# Reviewing a nanobody interface with RimP

The starting design is a 113-residue nanobody set against a largely helical face of the bacterial ribosome maturation factor RimP.

Target sequence: MSVEKIANLLRSMLDGTDLELLDLKVLGSKGRTMVYAILDHRLRPVGIGELTKISRRFEDLLDMDQDVPREYALNVTSPGIDHPLTHEWEYAKNVGRKLSVQLVTADDRGTSATSEDKQSPSQVGNPYKKGAGSIEQFETFDGELTEVREGELHFADGRTVPLQQVHEAKVKLPW

Starting nanobody: DVQLVESGGGLVQPGGSLRLSCAASESISSKSEAAWYRQGPGEQRELVAVITPGDNTMYADSVKGRFTISRDNAKNMVYLLMSNLRPEDTAVYYCNRGVLTPWGQGTQVTVSS

Backbone model:
């Protein structure tokens, strides 16, 4: 069973709505297919009753498809605590919340390998990995998100961050 | 609040045909998914036909080749053409226009000699 085929079925069900498929995983284990889908509403939180209705319709669609095994398990959920924010609308829904943000620093700093002092006797063909591969450098900060506009995140401390500079961002809970 | 009204049901002999209609009280997205379900006596409601926003159609095996789902987006209407009807097609038929739209009252189809 193809992840792409199942994703297309789900997206066709959601087309024309404000619901978005954020993640889909299809795992085969011990002869049983496991389908995990994460959905969210672009404008408001998704309710438990909505997820139940969506899950039932999704089961109906899978059951109608002759290529889908009848022995499968389906789990449809909203994003959890650890779900990374990616789309601009996901950030917009979280205005007023504290985020933990990981930025790509110094967009050409991946060449800072020369600061590694574990030098080989010969720098040609050396298996020492200091600076040999691309080393992305990340800067992490916490901040209260105050506005999202034109592909930029604005924080209460005055910081403005382009979305393309964000490596990963999550809502930071108080624990 | 959107309400759905199913119509076109009735009593028909085996081998006969009916066309069911689904109207909405308010405009719904012209390219949304639409579906027909049915519920027979003492049975659970089952999905019988779907038309996707891209106009692809899907049918339950029990009705494939006999039922046709279609829509007219300009009129905000969804249809189910049922042909070569059998007694086992006897049910209350419900349309659905999007996952979150409430069910209508349905329309009774009875296939009996």
């Amino acid at each position: 069973m193809s992840v792409e085929k199942i994703a297309n079925l789900l997206r066709s069900m959601l087309d024309g709505t404000d619901l978005e498929l954020l993640d889909l995983k299809v795992l085969g284990s011990k002869g049983r297919t496991m389908v995990y889908a994460i959905l969210d509403h672009r404008l408001r939180p998704v309710g438990i009753g909505e997820l139940t209705k969506i899950s039932r319709r999704f089961e109906d669609l899978l059951d109608m498809d002759q290529d889908v095994p009848r022995e499968y398990a389906l789990n449809v959920t909203s994003p959890g605590i650890d779900h990374p924010l990616t789309h601009e609308w996901e950030y917009a829904k979280n205005v007023g919340r504290k985020l933990s943000v990981q930025l790509v620093t110094a967009d050409d700093r991946g060449t800072s390998a020369t600061s590694e002092d574990k030098q080989s006797p010969s720098q040609v063909g050396n298996p020492y990995k200091k600076g040999a591969g691309s080393i992305e450098q990340f800067e992490t900060f916490d901040g209260e998100l105050t506005e999202v506009r034109e592909g930029e995140l604005h924080f209460a401390d005055g910081r403005t961050v382009p979305l393309q500079q964000v490596h990963e961002a999550k809502v930071k809970l108080p624990w | 609040d959107v309400q759905l009204v199913e119509s076109g049901g009735g009593l028909v002999q085996p081998g006969g045909s009916l066309r069911l209609s689904c109207a909405a009280s308010e405009s719904i997205s012209s390219k949304s998914e639409a579906a027909w379900y049915r519920q027979g006596p003492g049975e659970q409601r089952e999905l019988v036909a779907v038309i996707t926003p891209g106009d692809n159609t899907m049918y339950a095996d029990s009705v494939k080749g006999r039922f046709t789902i279609s829509r007219d987006n300009a009129k905000n209407m969804v249809y189910l053409l049922m042909s070569n009807l059998r007694p086992e097609d006897t049910a209350v038929y419900y349309c659905n226009r999007g996952v979150l739209t409430p069910w209508g009252q349905g329309t009774q189809v009875t296939v009996s000699s």

Numbering runs sequentially along each chain, without an antibody scheme. CDR3 meets target M13, E50, I54 and R57, CDR1 touches target M13, and CDR2 spans target L9, S12, D15, L61 and M64. The binder's framework residues Y37 and L47 lie against target D60. All structures and binding changes come from a computational model assessing predicted interfaces, and none is measured.

## 1. V50E+T52Q

Binder V50 rests against target L61, and binder T52 grazes target S12. Replacing both is predicted to be deleterious. The mutant cannot be placed reliably, though a charge beside a leucine is a plausible cost.

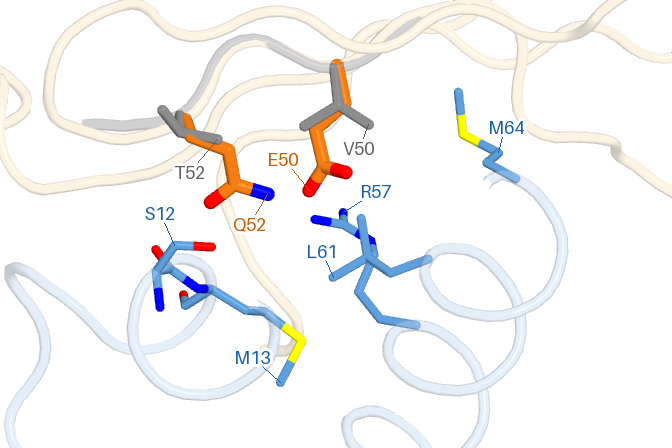
V50E+T52Q on the earlier pose near target S12 and L61, with old side chains gray, new ones orange and target residues blue. Here and below, any dashes link polar atoms that lie close in one sampled model; the text counts only contacts that most of the models share.

## 2. S29N+V50L+P53R

Binder S29 skims target G16, V50 contacts target L61, and P53 sits against target S12 and D15. This mutant ranks worse than the start. Without a dependable pose, the loss cannot be traced to any one replacement.

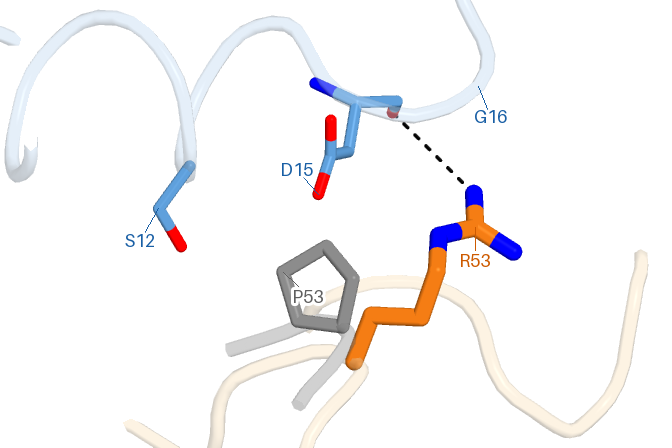
P53R beside target S12, D15 and G16.

## 3. N96Q+V99D

In CDR3, N96 hydrogen-bonds to target R57, while V99 nestles among target M13, I54 and R57. The predicted effect is negative. The new placement is uncertain, but aspartate may be costly to bury in these largely nonpolar surroundings.

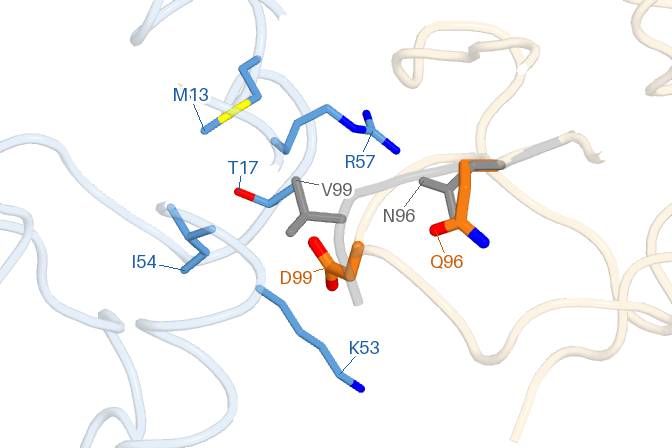
N96Q+V99D on the earlier pose, near target M13, I54 and R57.

## 4. M58L

Binder M58 reaches from CDR2 to target L9 and M64. Leucine ranks worse, so the starting design remains the current lead. No trustworthy pose emerges; methionine's reach and flexibility may matter in this background.

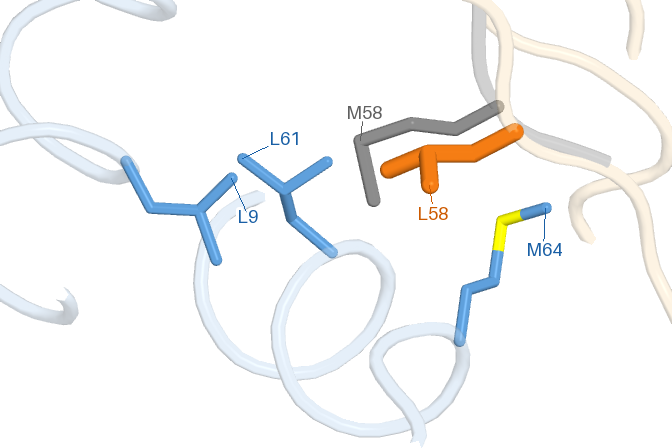
M58L with target L9, L61 and M64.

## 5. Y59F+L100W

Binder Y59 brushes target M64, and binder L100 contacts target E50. The pair is predicted to be neutral and is not kept. Tryptophan extends to target K53 and the pose shifts, bringing in a hydrogen bond from binder N56 to target D15. Lost packing on target L61 and M64 may cancel these gains.

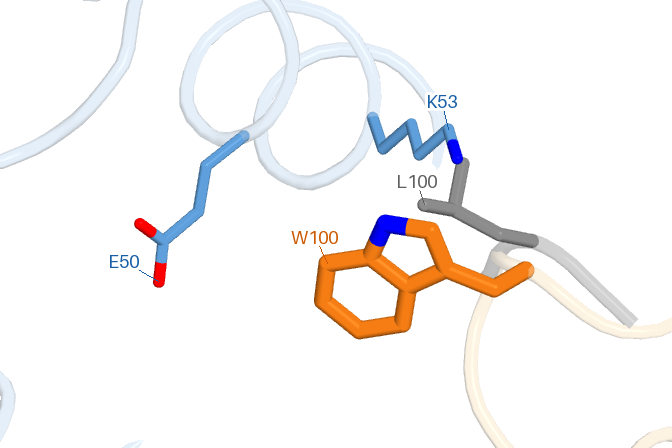
L100W near target E50 and K53, with the old binder laid onto the new pose.

## 6. T52L

In CDR2, T52 makes only glancing contact with target S12. Leucine ranks far better, and this mutant becomes the current lead. L52 now packs against that serine. Binder S29 and L100 also settle onto target G16 and I54 respectively, although binder V50 loses its packing on target L61. The longer nonpolar side chain probably fills space that threonine leaves open.

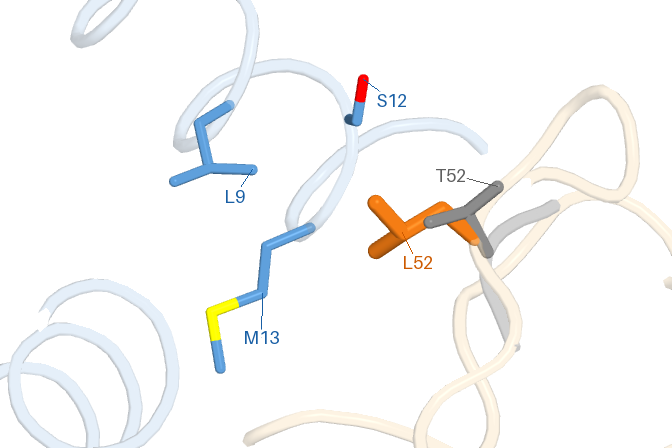
T52L beside target L9, S12 and M13.

## 7. S32H+E33T+N96Y

Binder S32 lightly touches the target's D15–T17 loop, E33 lies against target M13, and N96 hydrogen-bonds to target R57. The combination is predicted to be beneficial, and all three replacements carry forward.

H32, T33 and Y96 hydrogen-bond to the target backbone at G16, S12 and M13 respectively. The histidine also packs along the loop, and the tyrosine against target M13 and R57. These gains, perhaps helped by removing a charge beside methionine, appear to outweigh lost packing by binder S29, L52 and P53. No single replacement can take the credit.

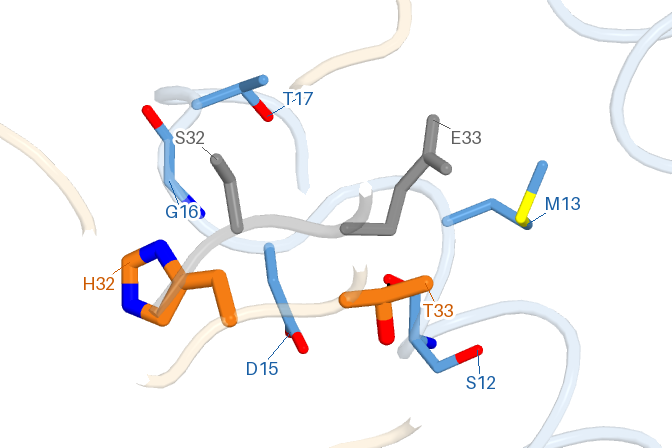
S32H+E33T with target S12, M13 and the D15–T17 loop.

## 8. V99S

Binder V99 sits against target I54 and R57. Serine is predicted to be strongly deleterious. It forms a hydrogen bond to the backbone of target M13 but gives up valine's packing, which suggests that nonpolar filling is worth more here than an added polar bond.

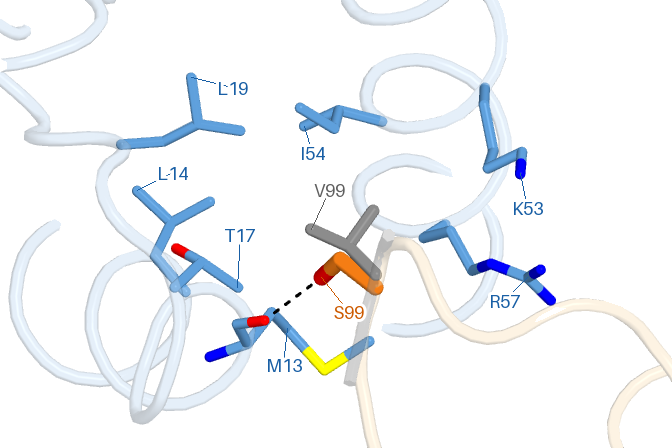
V99S among target M13, L14, I54 and R57.

## 9. H32D+V50Q+Y96M

Binder H32 engages target D15 and G16, V50 lies by target L61, and Y96 contacts target M13 and R57. The mutant ranks far worse than the current lead. D32 puts a negative charge near target D15, Q50 makes only faint contacts, and M96 keeps tyrosine's packing partners without its hydrogen bond. Repulsion and lost backbone bonds probably both contribute.

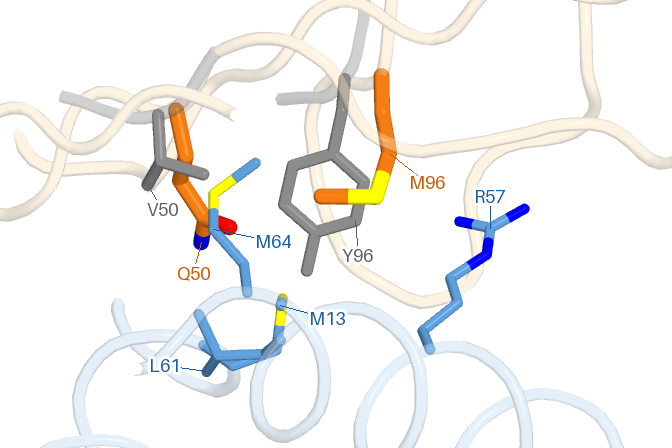
V50Q+Y96M near target M13, R57 and L61.

## 10. P53G+T101G

Binder P53 now only grazes target S12 and D15, and binder T101 has no stable target contact. The predicted effect is positive, and both glycines join the current lead.

Neither gains a contact itself. Instead, binder K31 packs against target D15 and binder L52 against target M13. Binder T33 moves its backbone hydrogen bond from target S12 to M13, while binder Y96 loses its bond to that methionine. Added flexibility may let neighbouring residues seat better, though the two replacements cannot be separated.

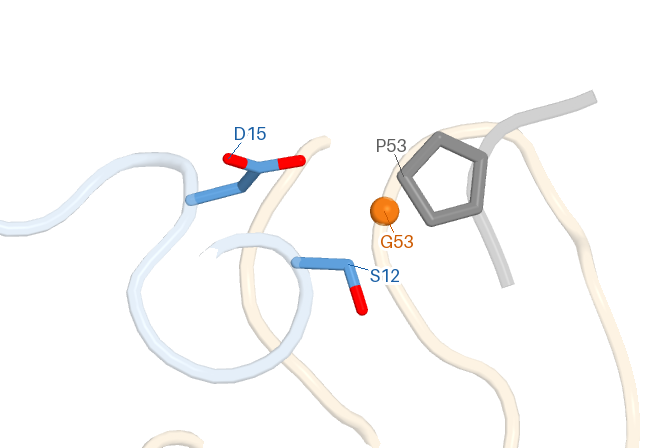
P53G beside target S12 and D15.

## 11. G53F+V99A

Binder G53 skims target S12 and D15, while binder V99 fits against target M13, L14 and I54. Together the replacements rank worse. Phenylalanine gains packing on target D15, but alanine scarcely reaches its neighbours, and binder K31 and L52 lose their recent gains. An underfilled hydrophobic site is one likely cause.

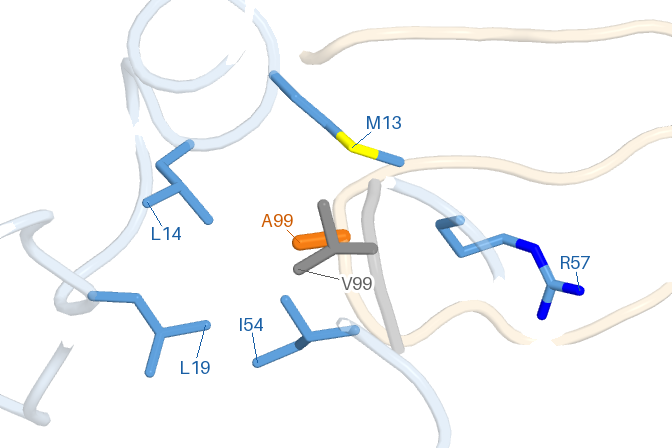
V99A among target M13, L14 and I54.

## 12. V99Y

Binder V99 occupies the patch formed by target M13, L14 and I54. Tyrosine is predicted to be deleterious. It contacts target T17, L19 and I54 and hydrogen-bonds to target E50, but no longer packs on target M13 and L14. Binder L100 also loses target I54, so the ring seems too large to fit where valine does.

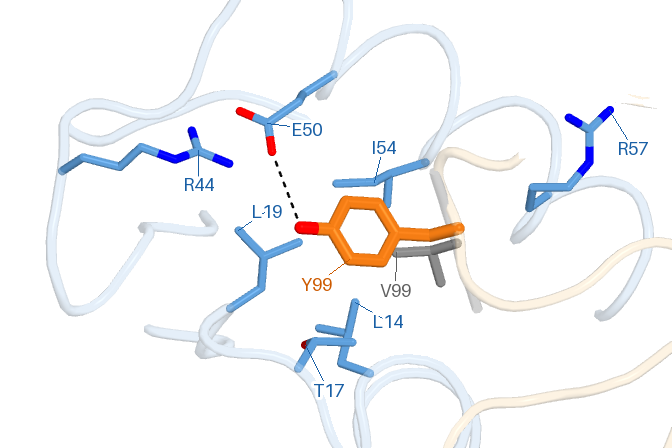
V99Y with target T17, L19, E50 and I54.

## 13. K31H+V50F

Binder K31 lies against target D15, and binder V50 just reaches target L61 and M64. The predicted effect is strongly negative. F50 packs on target M13 and L61, but H31 has no steady contact, binder L52 loses target M13, and binder W103 loses target R57. The phenyl ring may crowd L52, and removing lysine may forfeit an attraction to the aspartate.

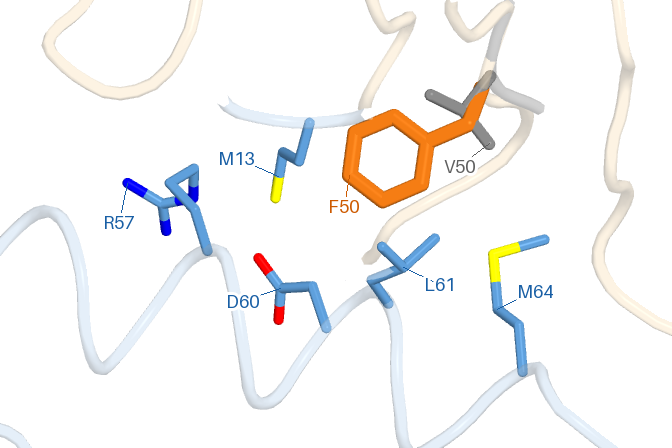
V50F near target M13, L61 and M64.

## 14. K31P+Y96H+L100H

Binder K31 contacts target D15, Y96 hydrogen-bonds to target R57, and L100 covers target E50, K53 and I54. This mutant ranks worse. H100 adds a hydrogen bond to target E50, but H96 lacks tyrosine's bond and P31 only brushes the target loop. Binder H32 also loses its bond to target G16, perhaps because proline reshapes CDR1.

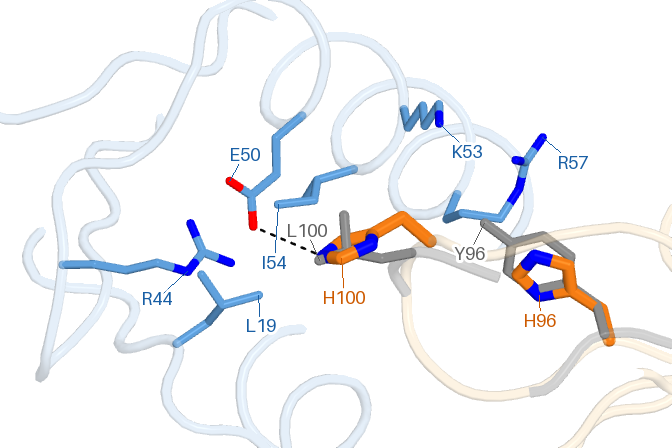
Y96H+L100H with target E50, K53, I54 and R57.

## 15. L52A

Binder L52 bridges target S12, M13 and L61. Shortening it to alanine is predicted to be deleterious. Only a faint contact with target S12 survives, and the hydrogen bond from binder T33 slips back to that serine's backbone. This supports the inference that position 52 needs enough bulk to reach the target.

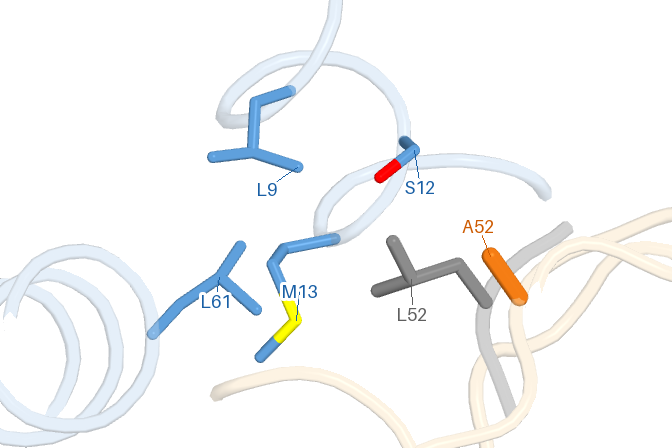
L52A beside target S12, M13 and L61.

## 16. S29T+T33I+L52R

Binder S29 grazes target G16, T33 bonds to the backbone of target M13, and L52 contacts target S12, M13 and L61. The ranking is essentially unchanged, and the current lead stands. T29 stays peripheral, I33 packs against target M13, and R52 both packs on and hydrogen-bonds to target S12. Positions 33 and 52 may compensate for each other by trading polar and nonpolar roles.

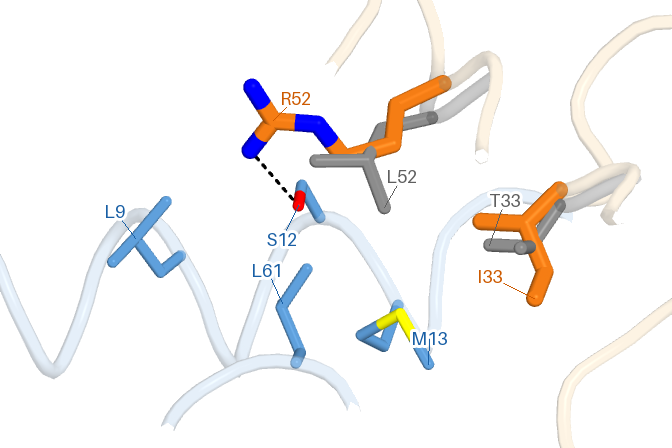
T33I+L52R near target S12, M13 and L61.

## 17. V99I

Binder V99 touches target M13, L14 and I54. Isoleucine is predicted to be neutral and is not adopted. It retains those contacts and adds target R57 and F58. The site apparently accepts a slightly larger aliphatic group, though the contacts do not explain why the extra packing brings no gain.

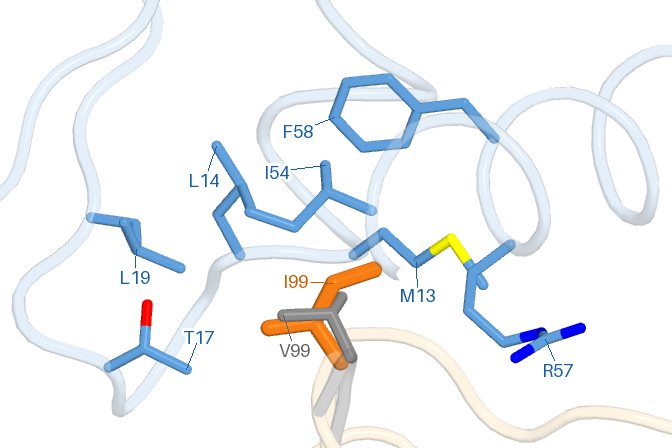
V99I among target M13, L14, I54, R57 and F58.

## 18. H32T+M58L

Binder H32 lies along target G16 and T17, bonding to the glycine's backbone, while binder M58 contacts target L61, M64 and D65. The mutant ranks about level with the current lead, which stays. T32 preserves the hydrogen bond, and L58 keeps packing only on target L61. Since M58L alone ranks worse in the starting design, its cost seems to depend on the surrounding sequence.

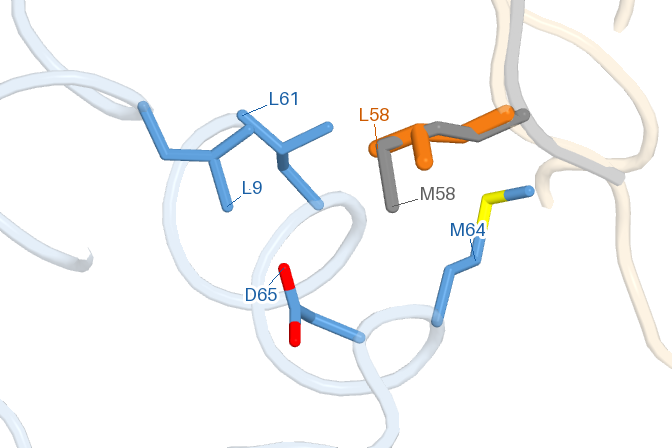
M58L with target L61, M64 and D65.

## The final design and what RimP favors

The best design overall is mutant 10, carrying S32H+E33T+T52L+P53G+N96Y+T101G. It ranks far better than the start, and its interface is predicted with moderate confidence.

Final nanobody: DVQLVESGGGLVQPGGSLRLSCAASESISSKHTAAWYRQGPGEQRELVAVILGGDNTMYADSVKGRFTISRDNAKNMVYLLMSNLRPEDTAVYYCYRGVLGPWGQGTQVTVSS

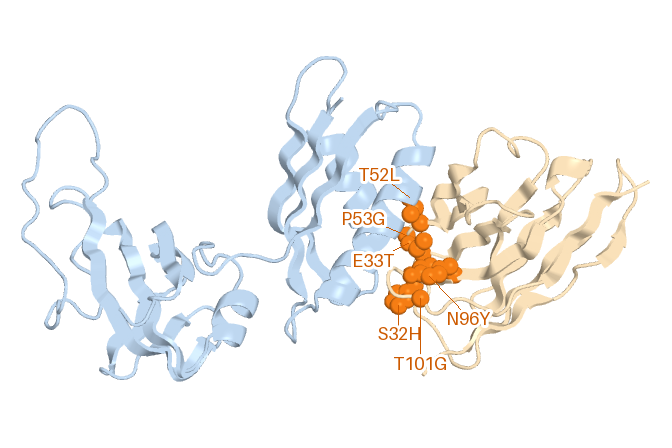
The final complex, with the target pale blue, the binder pale orange and side chains that differ from the start as orange spheres.

The predictions most clearly favor medium-sized aliphatic side chains around target M13. Binder position 99 suits valine or isoleucine, while serine and tyrosine rank worse despite new hydrogen bonds. At binder position 52, leucine outranks threonine and alanine, although arginine is tolerated alongside S29T+T33I.

Evidence from combined replacements is less direct. Along the target's D15–T17 loop, it favors binder K31 and a side chain at 32, histidine or threonine, that can hydrogen-bond to the backbone. It also supports binder T33 against target M13, binder Y96 against target R57, and the glycine pair at binder positions 53 and 101. Binder Y37, L47, M58, L100 and W103 complete the modelled interface along target E50–D65, mostly through packing.

The predictions argue against an acidic residue near target D15 and against polar, tiny or aromatic side chains at binder position 99. Binder V50 is safest left alone, since every mutant that changes it ranks worse, although none isolates it. Throughout, a new contact needs weighing against the packing it displaces.